The target is a coat protein from the Norzivirales, a group of RNA viruses that infect bacteria.

Target sequence: MGTSLTSPVTGAAQSGLTSPTYTLSVDVAPDTNGRQYAVTALGGTQTNVLTNTPGTPFTITIVRPKAFKTLGARSSIGLNSSFPRNNWKVIVRKSVLVDTYGQNPSQVAVATLDIAVPAGVETADVASMRAMLSLLIGSLNQFSASFGDSLATGVM

The site is a largely hydrophobic surface where the target's strands, carrying Ile62, Trp88, Val90 and Ile115, meet a helix carrying Leu133, Ile137 and Asn141. A loop contributes Phe68, while Arg35 and Arg64 form a positively charged patch. The starting design is an 80-residue minibinder that lays two helices across this surface.

Starting sequence: HHKSEAELQREIKQARGQTDLFRDFLLMAIEMGMKNILAANGDTEETRKAMKPMEKAKEMVREIMEEDYEEMKQELIANS

Folding the sequences together gives this model.
Amino acid sequence: MGTSLTSPVTGAAQSGLTSPTYTLSVDVAPDTNGRQYAVTALGGTQTNVLTNTPGTPFTITIVRPKAFKTLGARSSIGLNSSFPRNNWKVIVRKSVLVDTYGQNPSQVAVATLDIAVPAGVETADVASMRAMLSLLIGSLNQFSASFGDSLATGVM
Amino acid sequence: HHKSEAELQREIKQARGQTDLFRDFLLMAIEMGMKNILAANGDTEETRKAMKPMEKAKEMVREIMEEDYEEMKQELIANS
């Protein structure tokens, strides 16, 4: 019953990761407004990377606004009294080691993408939001692709 | 504490619009990854096998976001 949403997600190439993929399975989210998936299998060559366990997480969480806010009725002069924002998030957690000898407990690294979307923009100016998100993803992707091109040619 | 039907429909439209925006962002991220794989490896059998799970991930995103929209819609209705 949705027990296997295993669609390997392909990650960017990094040193020590060759053609990395991540198999996701439904997991229990920390809040009711989140959907969490645990990495249960790895594809490609990933030296010393461990999959998710309860004590050593490797998860991705998709978070919708907890209480969706709207732009309310405007005043008689056309002005609104408040301008609420909704937060949409993507959160990746990965257990990591902080020493090479295994004497310290593992720690959890967290990467959070928090997109604050003003209520009303979705009907008035969606193009500006799309431009913002396009720049974000395109910039991150460009750094990753540039590194890969250098390795492939051996020429900078 | 009561809302007109018109105000409720306006709120639902806002929820639809923001959900569509976030869905499209997630799809864009997946499609960018697919483009990177194709650019790095070319159109080979191995590349095509890698694309199938990513197309499945896009379907999963669409399904999840529709479920989120419906839950938000029901919350708006319940609070009307």
């Amino acid at each position: 019953m949705g027990t296997s949403l295993t669609s390997p997600v392909t990650g960017a190439a990094q040193s020590g990761l060759t053609s990395p993929t991540y198999t996701l399975s439904v997991d229990v989210a920390p809040d009711t407004n989140g959907r969490q998936y645990a990495v249960t299998a790895l594809g490609g060559t990933q030296t010393n990377v461990l999959t998710n366990t309860p004590g050593t997480p490797f998860t991705i969480t998709i978070v919708r606004p907890k209480a969706f806010k709207t732009l309310g009725a405007r005043s008689s002069i056309g002005l609104n009294s408040s301008f609420p924002r909704n937060n949409w998030k993507v959160i990746v957690r990965k257990s990591v080691l902080v020493d090479t000898y295994g004497q310290n407990p593992s720690q959890v690294a967290v990467a959070t993408l928090d997109i604050a979307v003003p209520a009303g923009v979705e009907t008035a100016d969606v193009a500006s939001m799309r431009a913002m998100l396009s720049l974000l993803i395109g910039s991150l992707n460009q750094f990753s692709a540039s590194f890969g091109d250098s390795l492939a040619t051996g020429v900078m | 504490h009561h809302k007109s039907e018109a105000e409720l429909q306006r709120e639902i439209k806002q929820a639809r619009g923001q959900t569509d925006l976030f869905r499209d962002f997630l799809l864009m991220a997946i499609e960018m990854g697919m483009k990177n794989i194709l650019a790095a490896n070319g159109d080979t059998e191995e590349t095509r096998k890698a694309m199938k799970p990513m197309e499945k991930a896009k379907e999963m995103v669409r399904e999840i976001m529709e479920e989120d929209y419906e839950e938000m819609k029901q919350e708006l209705i319940a609070n009307s």

All structures and binding outcomes here are computed predictions, not measurements. Each step makes one or more replacements in the template, meaning the best binder design so far.

## Step 1: positions 21 and 22

The variant with methionine in place of Leu21 and tyrosine in place of Phe22 is, as modelled, a much weaker binder. On the first helix, Met21 trades target Leu133 for Glu122. Tyr22 hydrogen-bonds to the backbone of target Lys89 but loses Val90 and Ile115. A polar bond may be poor compensation for hydrophobic packing, though either replacement could be responsible.

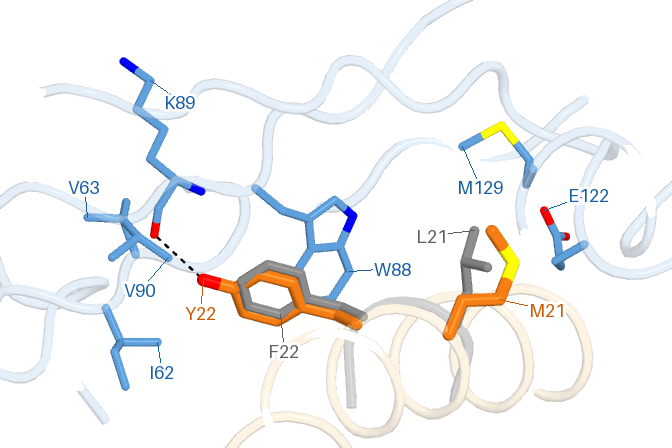
Tyrosine in place of Phe22 and methionine in place of Leu21 near target Trp88, Lys89 and Met129, with old side chains gray, new ones orange and target residues blue. Dashes in these pictures mark polar contacts in a single prediction; the text goes by what most predictions agree on, which may be fewer bonds.

## Step 2: positions 15 and 19

With leucine in place of Ala15 and valine in place of Thr19, predicted binding deteriorates sharply. In the template's first helix, Ala15 rests against target Phe68 and Thr19 grazes target Trp88. The variant cannot be placed reliably on the target, so crowding by the larger leucine is only a possibility.

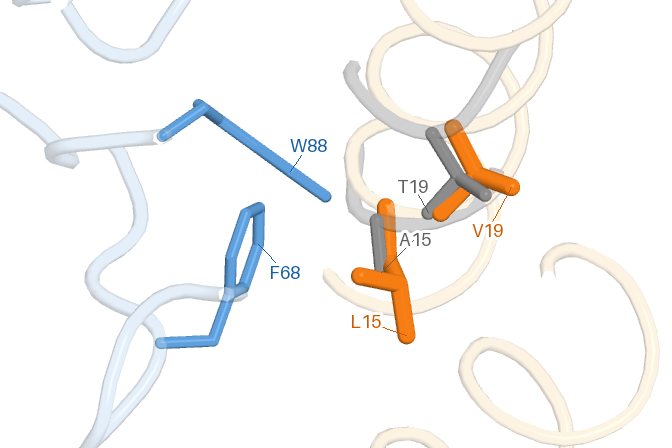
Leucine in place of Ala15 and valine in place of Thr19, overlaid on the template's pose beside target Phe68 and Trp88.

## Step 3: positions 14 and 71

Arginine in place of Gln14 and glycine in place of Glu71 give a far worse predicted binder. Arg14 keeps most of glutamine's packing but loses target Leu71, including a backbone hydrogen bond. On the second helix, Gly71 gives up salt bridges to target Arg35 and Arg64. Either loss could matter, as could glycine's tendency to loosen helices.

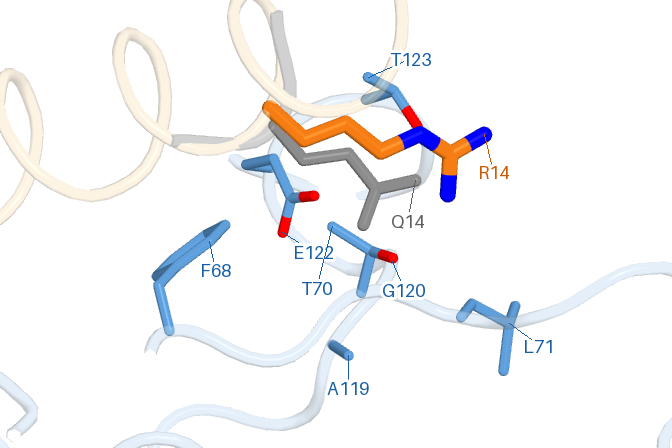
Arginine in place of Gln14, near target Phe68, Thr70, Leu71 and Glu122.

## Step 4: position 57

With asparagine in place of Ala57, predicted affinity is similar to the template's. This second-helix alanine has no lasting contact with the target, whereas asparagine hydrogen-bonds to the backbone of target Ser7 and Pro8. Those bonds may merely replace ones made to water. The replacement is not kept.

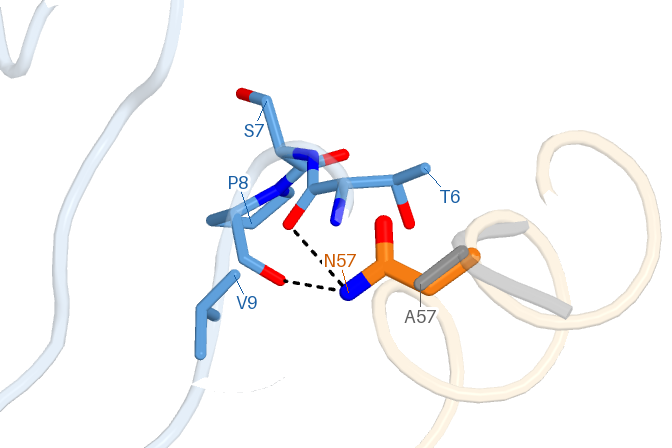
Asparagine in place of Ala57, beside target Ser7 and Pro8.

## Step 5: positions 22 and 53

The bottom line on methionine in place of Phe22 and valine in place of Pro53 is poorer predicted binding. Met22 holds target Trp88 and Ile115 but loses Ile62 and Val90, suggesting that it fills the space less well than a ring. Val53 leaves target Pro8 and only brushes Ser7, which may also contribute.

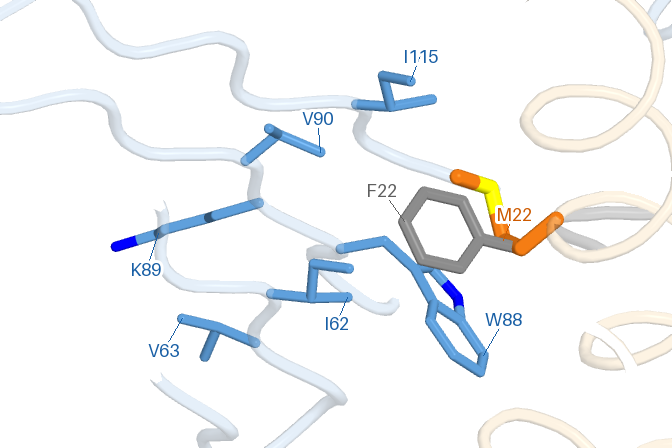
Methionine in place of Phe22, among target Ile62, Trp88, Val90 and Ile115.

## Step 6: positions 26 and 75

Isoleucine in place of both Leu26 and Glu75 is a predicted regression from the template. Ile26 settles against target Ile62, which leucine only skims, but Ile75 loses the salt bridge to target Arg64 and finds no steady partner. The lost charge pairing plausibly outweighs the added packing.

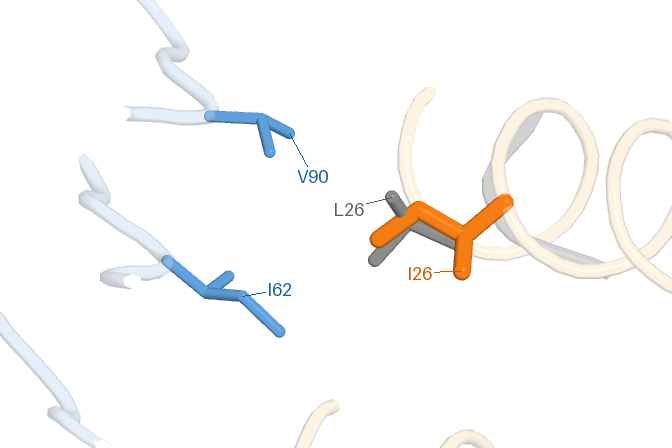
Isoleucine in place of Leu26, near target Ile62 and Val90.

## Step 7: positions 33 and 53

Modelled with the target, the variant with asparagine in place of both Gly33 and Pro53 appears to be a stronger binder. On the first helix, Asn33 hydrogen-bonds to the backbone of target Thr10, where glycine has no steady contact. Asn53 retains proline's packing against target Pro8. The new bond may help, as may removing glycine and proline from helices, but the effects cannot be separated. Both replacements enter the template.

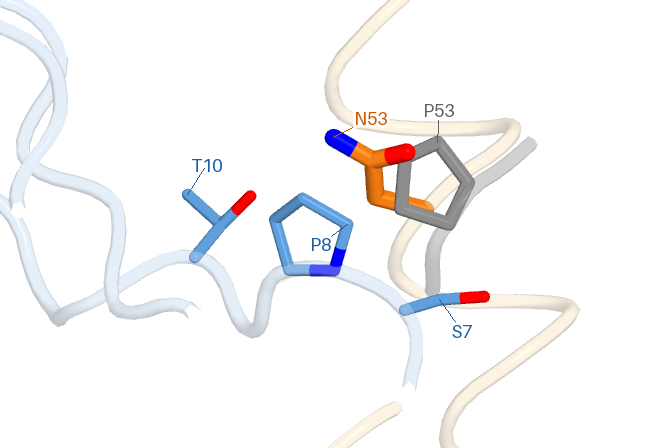
Asparagine in place of Pro53, near target Ser7, Pro8 and Thr10.

## Step 8: positions 18 and 76

With proline in place of Gln18 and asparagine in place of Leu76, computed binding falls steeply. Pro18 keeps glutamine's packing partners but loses its hydrogen bonds to target Asn86, Trp88, Glu122 and the Pro118 backbone. Nearby, binder Gln14 loses its bond to target Leu71. Asn76 gains a bond to the backbone of target Phe68, apparently too little to offset the lost network and possible helix distortion.

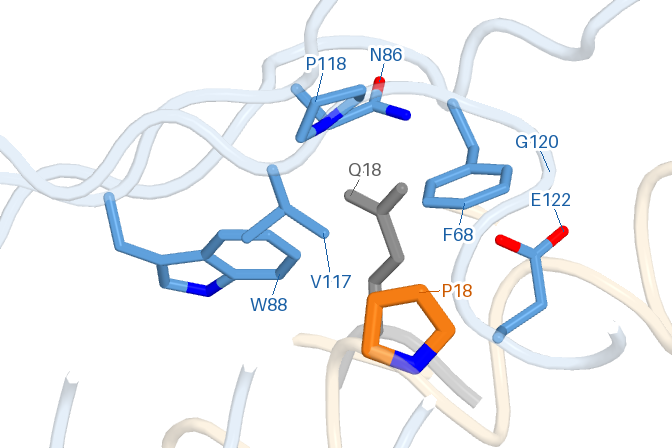
Proline in place of Gln18, among target Asn86, Trp88, Pro118 and Glu122.

## Step 9: position 19

Isoleucine in place of Thr19 brings essentially no change in predicted binding. Ile19 sits more firmly against target Trp88 than threonine does, but binder Met65 loses contact with that same ring. The changes may cancel, and the template keeps threonine.

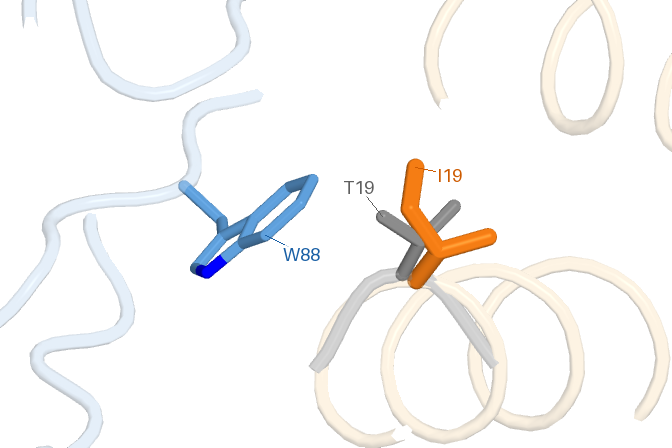
Isoleucine in place of Thr19, beside target Trp88.

## Step 10: positions 54 and 76

With isoleucine in place of Met54 and arginine in place of Leu76, expected affinity is lower than the template's. Met54 lies against target Thr10, a contact the shorter, branched isoleucine does not hold. Arg76 bonds to the backbone of target Phe68, a residue leucine hardly reaches. As in step 8, that bond accompanies a loss that could stem from either replacement.

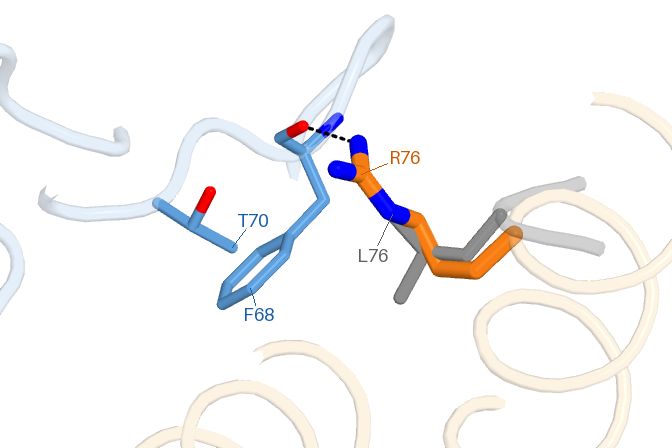
Arginine in place of Leu76, near target Phe68 and Thr70.

## Step 11: positions 18 and 50

Methionine in place of Gln18 and leucine in place of Ala50 add up to much poorer predicted binding. Position 50 remains at the fringe of the interface. Met18, like proline earlier, preserves the packing but none of glutamine's hydrogen bonds. Since methionine suits a helix, the missing bonds are the likeliest common cause, although neither step changes Gln18 alone.

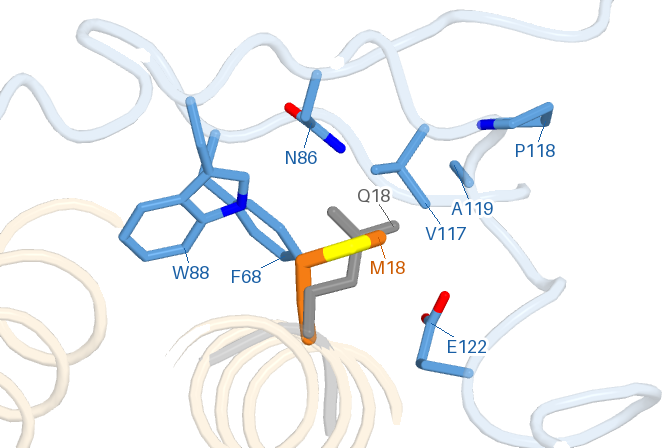
Methionine in place of Gln18, among target Phe68, Asn86, Trp88 and Glu122.

## Step 12: positions 36 and 76

Arginine in place of Asn36 with glycine in place of Leu76 is a large predicted regression. The template's Asn36 hydrogen-bonds to target Asn141, while Leu76 lightly touches target Phe68. No dependable bound arrangement emerges for the variant, so a disrupted bond or a helix weakened by glycine remains conjecture.

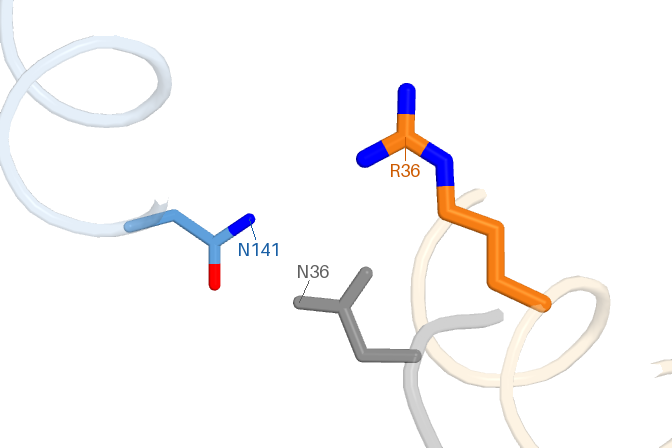
Arginine in place of Asn36, overlaid on the template's pose beside target Asn141.

## Step 13: positions 65 and 75

The variant with serine in place of Met65 and aspartate in place of Glu75 is modelled as a far weaker binder. In the template, Met65 leans on target Trp88 and Glu75 pairs with target Arg64. The shorter side chains might fall short of both partners, but the variant's position is too uncertain to tell.

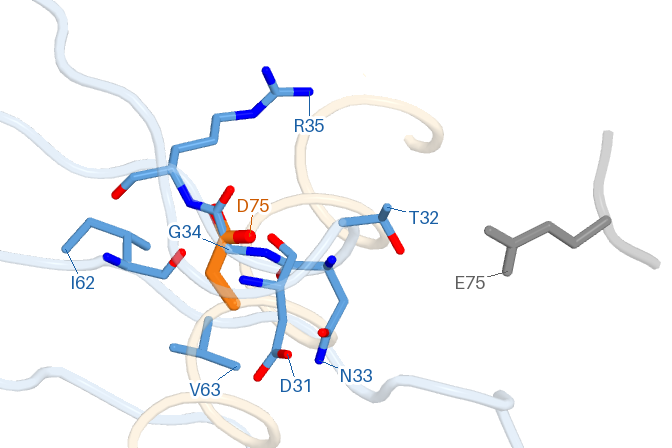
Aspartate in place of Glu75, overlaid on the template's pose with target Arg35, Ile62 and Val63 in view.

## Step 14: positions 29 and 75

With arginine in place of Ala29 and leucine in place of Glu75, predicted binding deteriorates greatly. Ala29 fits against target Ile137, an unpromising setting for a long charged side chain, and leucine cannot form glutamate's salt bridge to target Arg64. Both explanations are inferred from the template, since the variant yields no trustworthy complex.

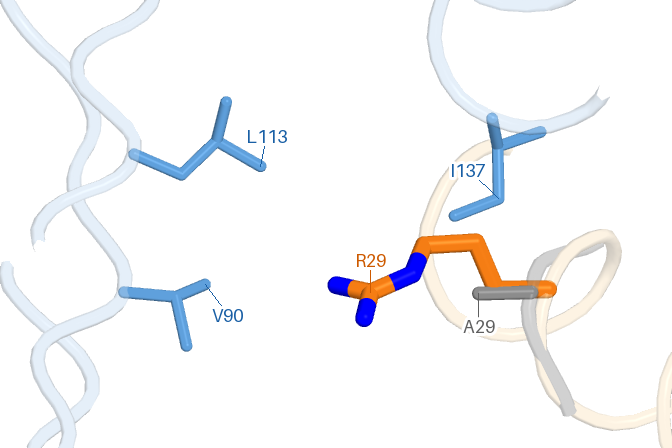
Arginine in place of Ala29, overlaid on the template's pose near target Val90, Leu113 and Ile137.

## Step 15: position 22

Proline in place of Phe22 makes a far worse predicted binder. The variant has no reliably modelled fit, but here the loss traces to a single position. Proline removes the ring that spans target Ile62, Trp88, Val90 and Ile115, and probably also disturbs the middle of the first helix.

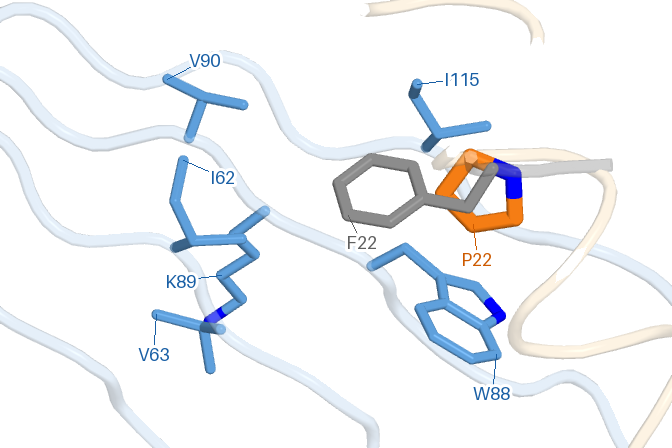
Proline in place of Phe22, overlaid on the template's pose among target Ile62, Trp88, Val90 and Ile115.

## Step 16: position 68

With phenylalanine in place of Asp68, predicted affinity is higher than the template's. This second-helix aspartate forms salt bridges with target Arg35 and Arg64. The ring instead lies against both arginines and reaches target Ile62 and Val63, while binder Ile64 gains contact with target Tyr37. Binder Glu67, Glu71 and Glu75 still pair with the arginines, so the aspartate's charge may be worth less than the added packing. The replacement joins the template.

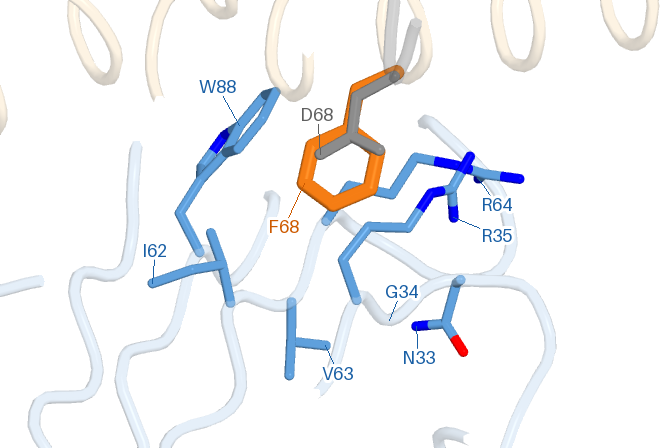
Phenylalanine in place of Asp68, among target Arg35, Ile62, Val63 and Arg64.

## Step 17: positions 15 and 36

The net result of phenylalanine in place of Ala15 and tyrosine in place of Asn36 is much poorer predicted binding. Phe15 meets target Phe68, as alanine does, adding bulk without new partners. Tyr36 touches target Asn141 and Thr153 but loses the hydrogen bond to Asn141 and contact with Leu151. Binder Glu11 also loses its bond to target Thr70. Either ring may be too large for its position.

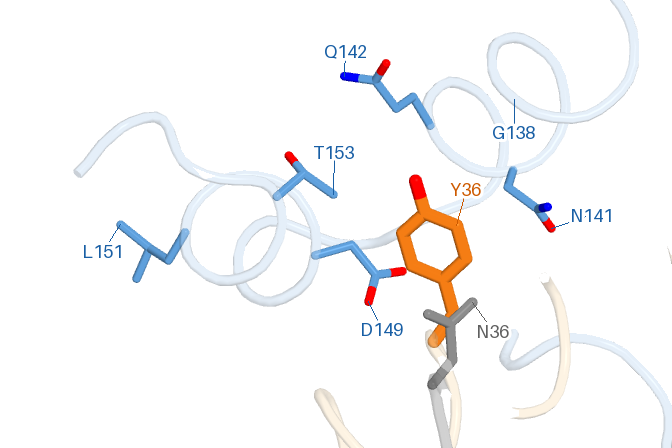
Tyrosine in place of Asn36, near target Asn141, Leu151 and Thr153.

## Step 18: position 56

Aspartate in place of Lys56 is predicted to be about level with the template. Both side chains touch target Ser7, and aspartate adds a hydrogen bond to it, while binder Asn53 gains one to the backbone of target Pro8. As in step 4, competition with water may blunt the benefit. Lysine stays.

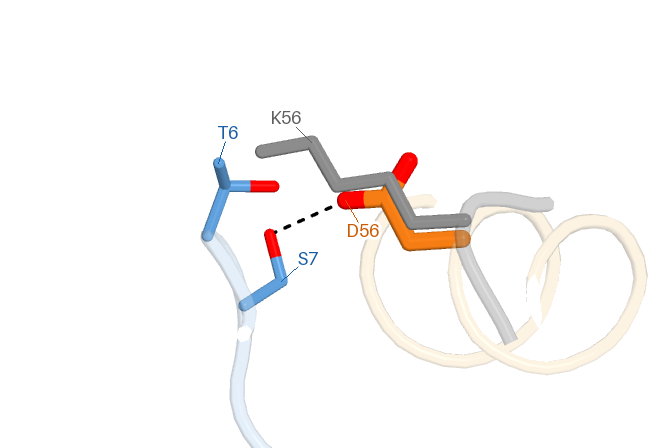
Aspartate in place of Lys56, beside target Thr6 and Ser7.

## The resulting design

The best design is the template from step 16, with asparagine in place of Gly33 and Pro53 and phenylalanine in place of Asp68. It is predicted to bind far better than the starting design, and its interface is modelled with confidence.

Final sequence: HHKSEAELQREIKQARGQTDLFRDFLLMAIEMNMKNILAANGDTEETRKAMKNMEKAKEMVREIMEEFYEEMKQELIANS

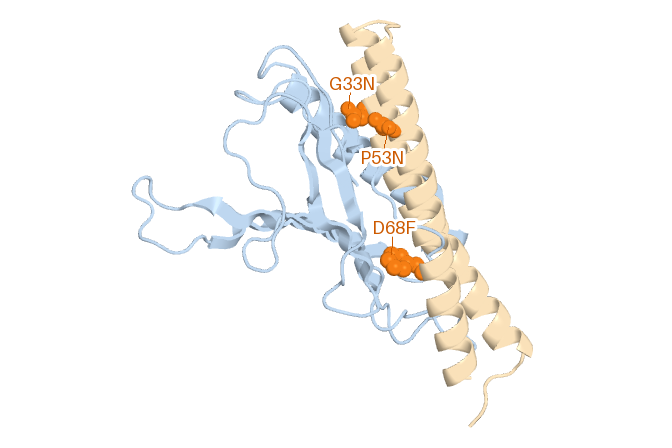
The whole final complex, with the target pale blue, the binder pale orange and the side chains that differ from the start as orange spheres.

## What the predictions favor

On the binder's first helix, the predictions favor glutamine at 18, hydrogen-bonded to target Asn86, Trp88, Pro118 and Glu122, and phenylalanine at 22, seated on the hydrophobic strands. Every variant altering either fares worse, though only proline at 22 is tested alone. Binder Leu21, Phe25, Met28 and Met32 provide nonpolar cover for the target's helix. Paired replacements also suggest keeping alanine at 15 and 29, and hydrogen-bonding amides at 14 and 36. Asparagines at 33 and 53 are favored as a pair.

On the second helix, the favored arrangement is an aromatic ring at binder position 68 against target Arg35 and Arg64, with glutamates at 67, 71 and 75 supplying salt bridges. Binder Met54 and Met65 appear worth keeping for their reach to target Thr10 and Trp88.

The predictions argue against introducing proline or glycine into the helices, enlarging the alanines at 15 and 29, or trading Gln18's hydrogen bonds for packing alone. Extra hydrogen bonds to target Ser7 and Pro8 offer no clear predicted gain.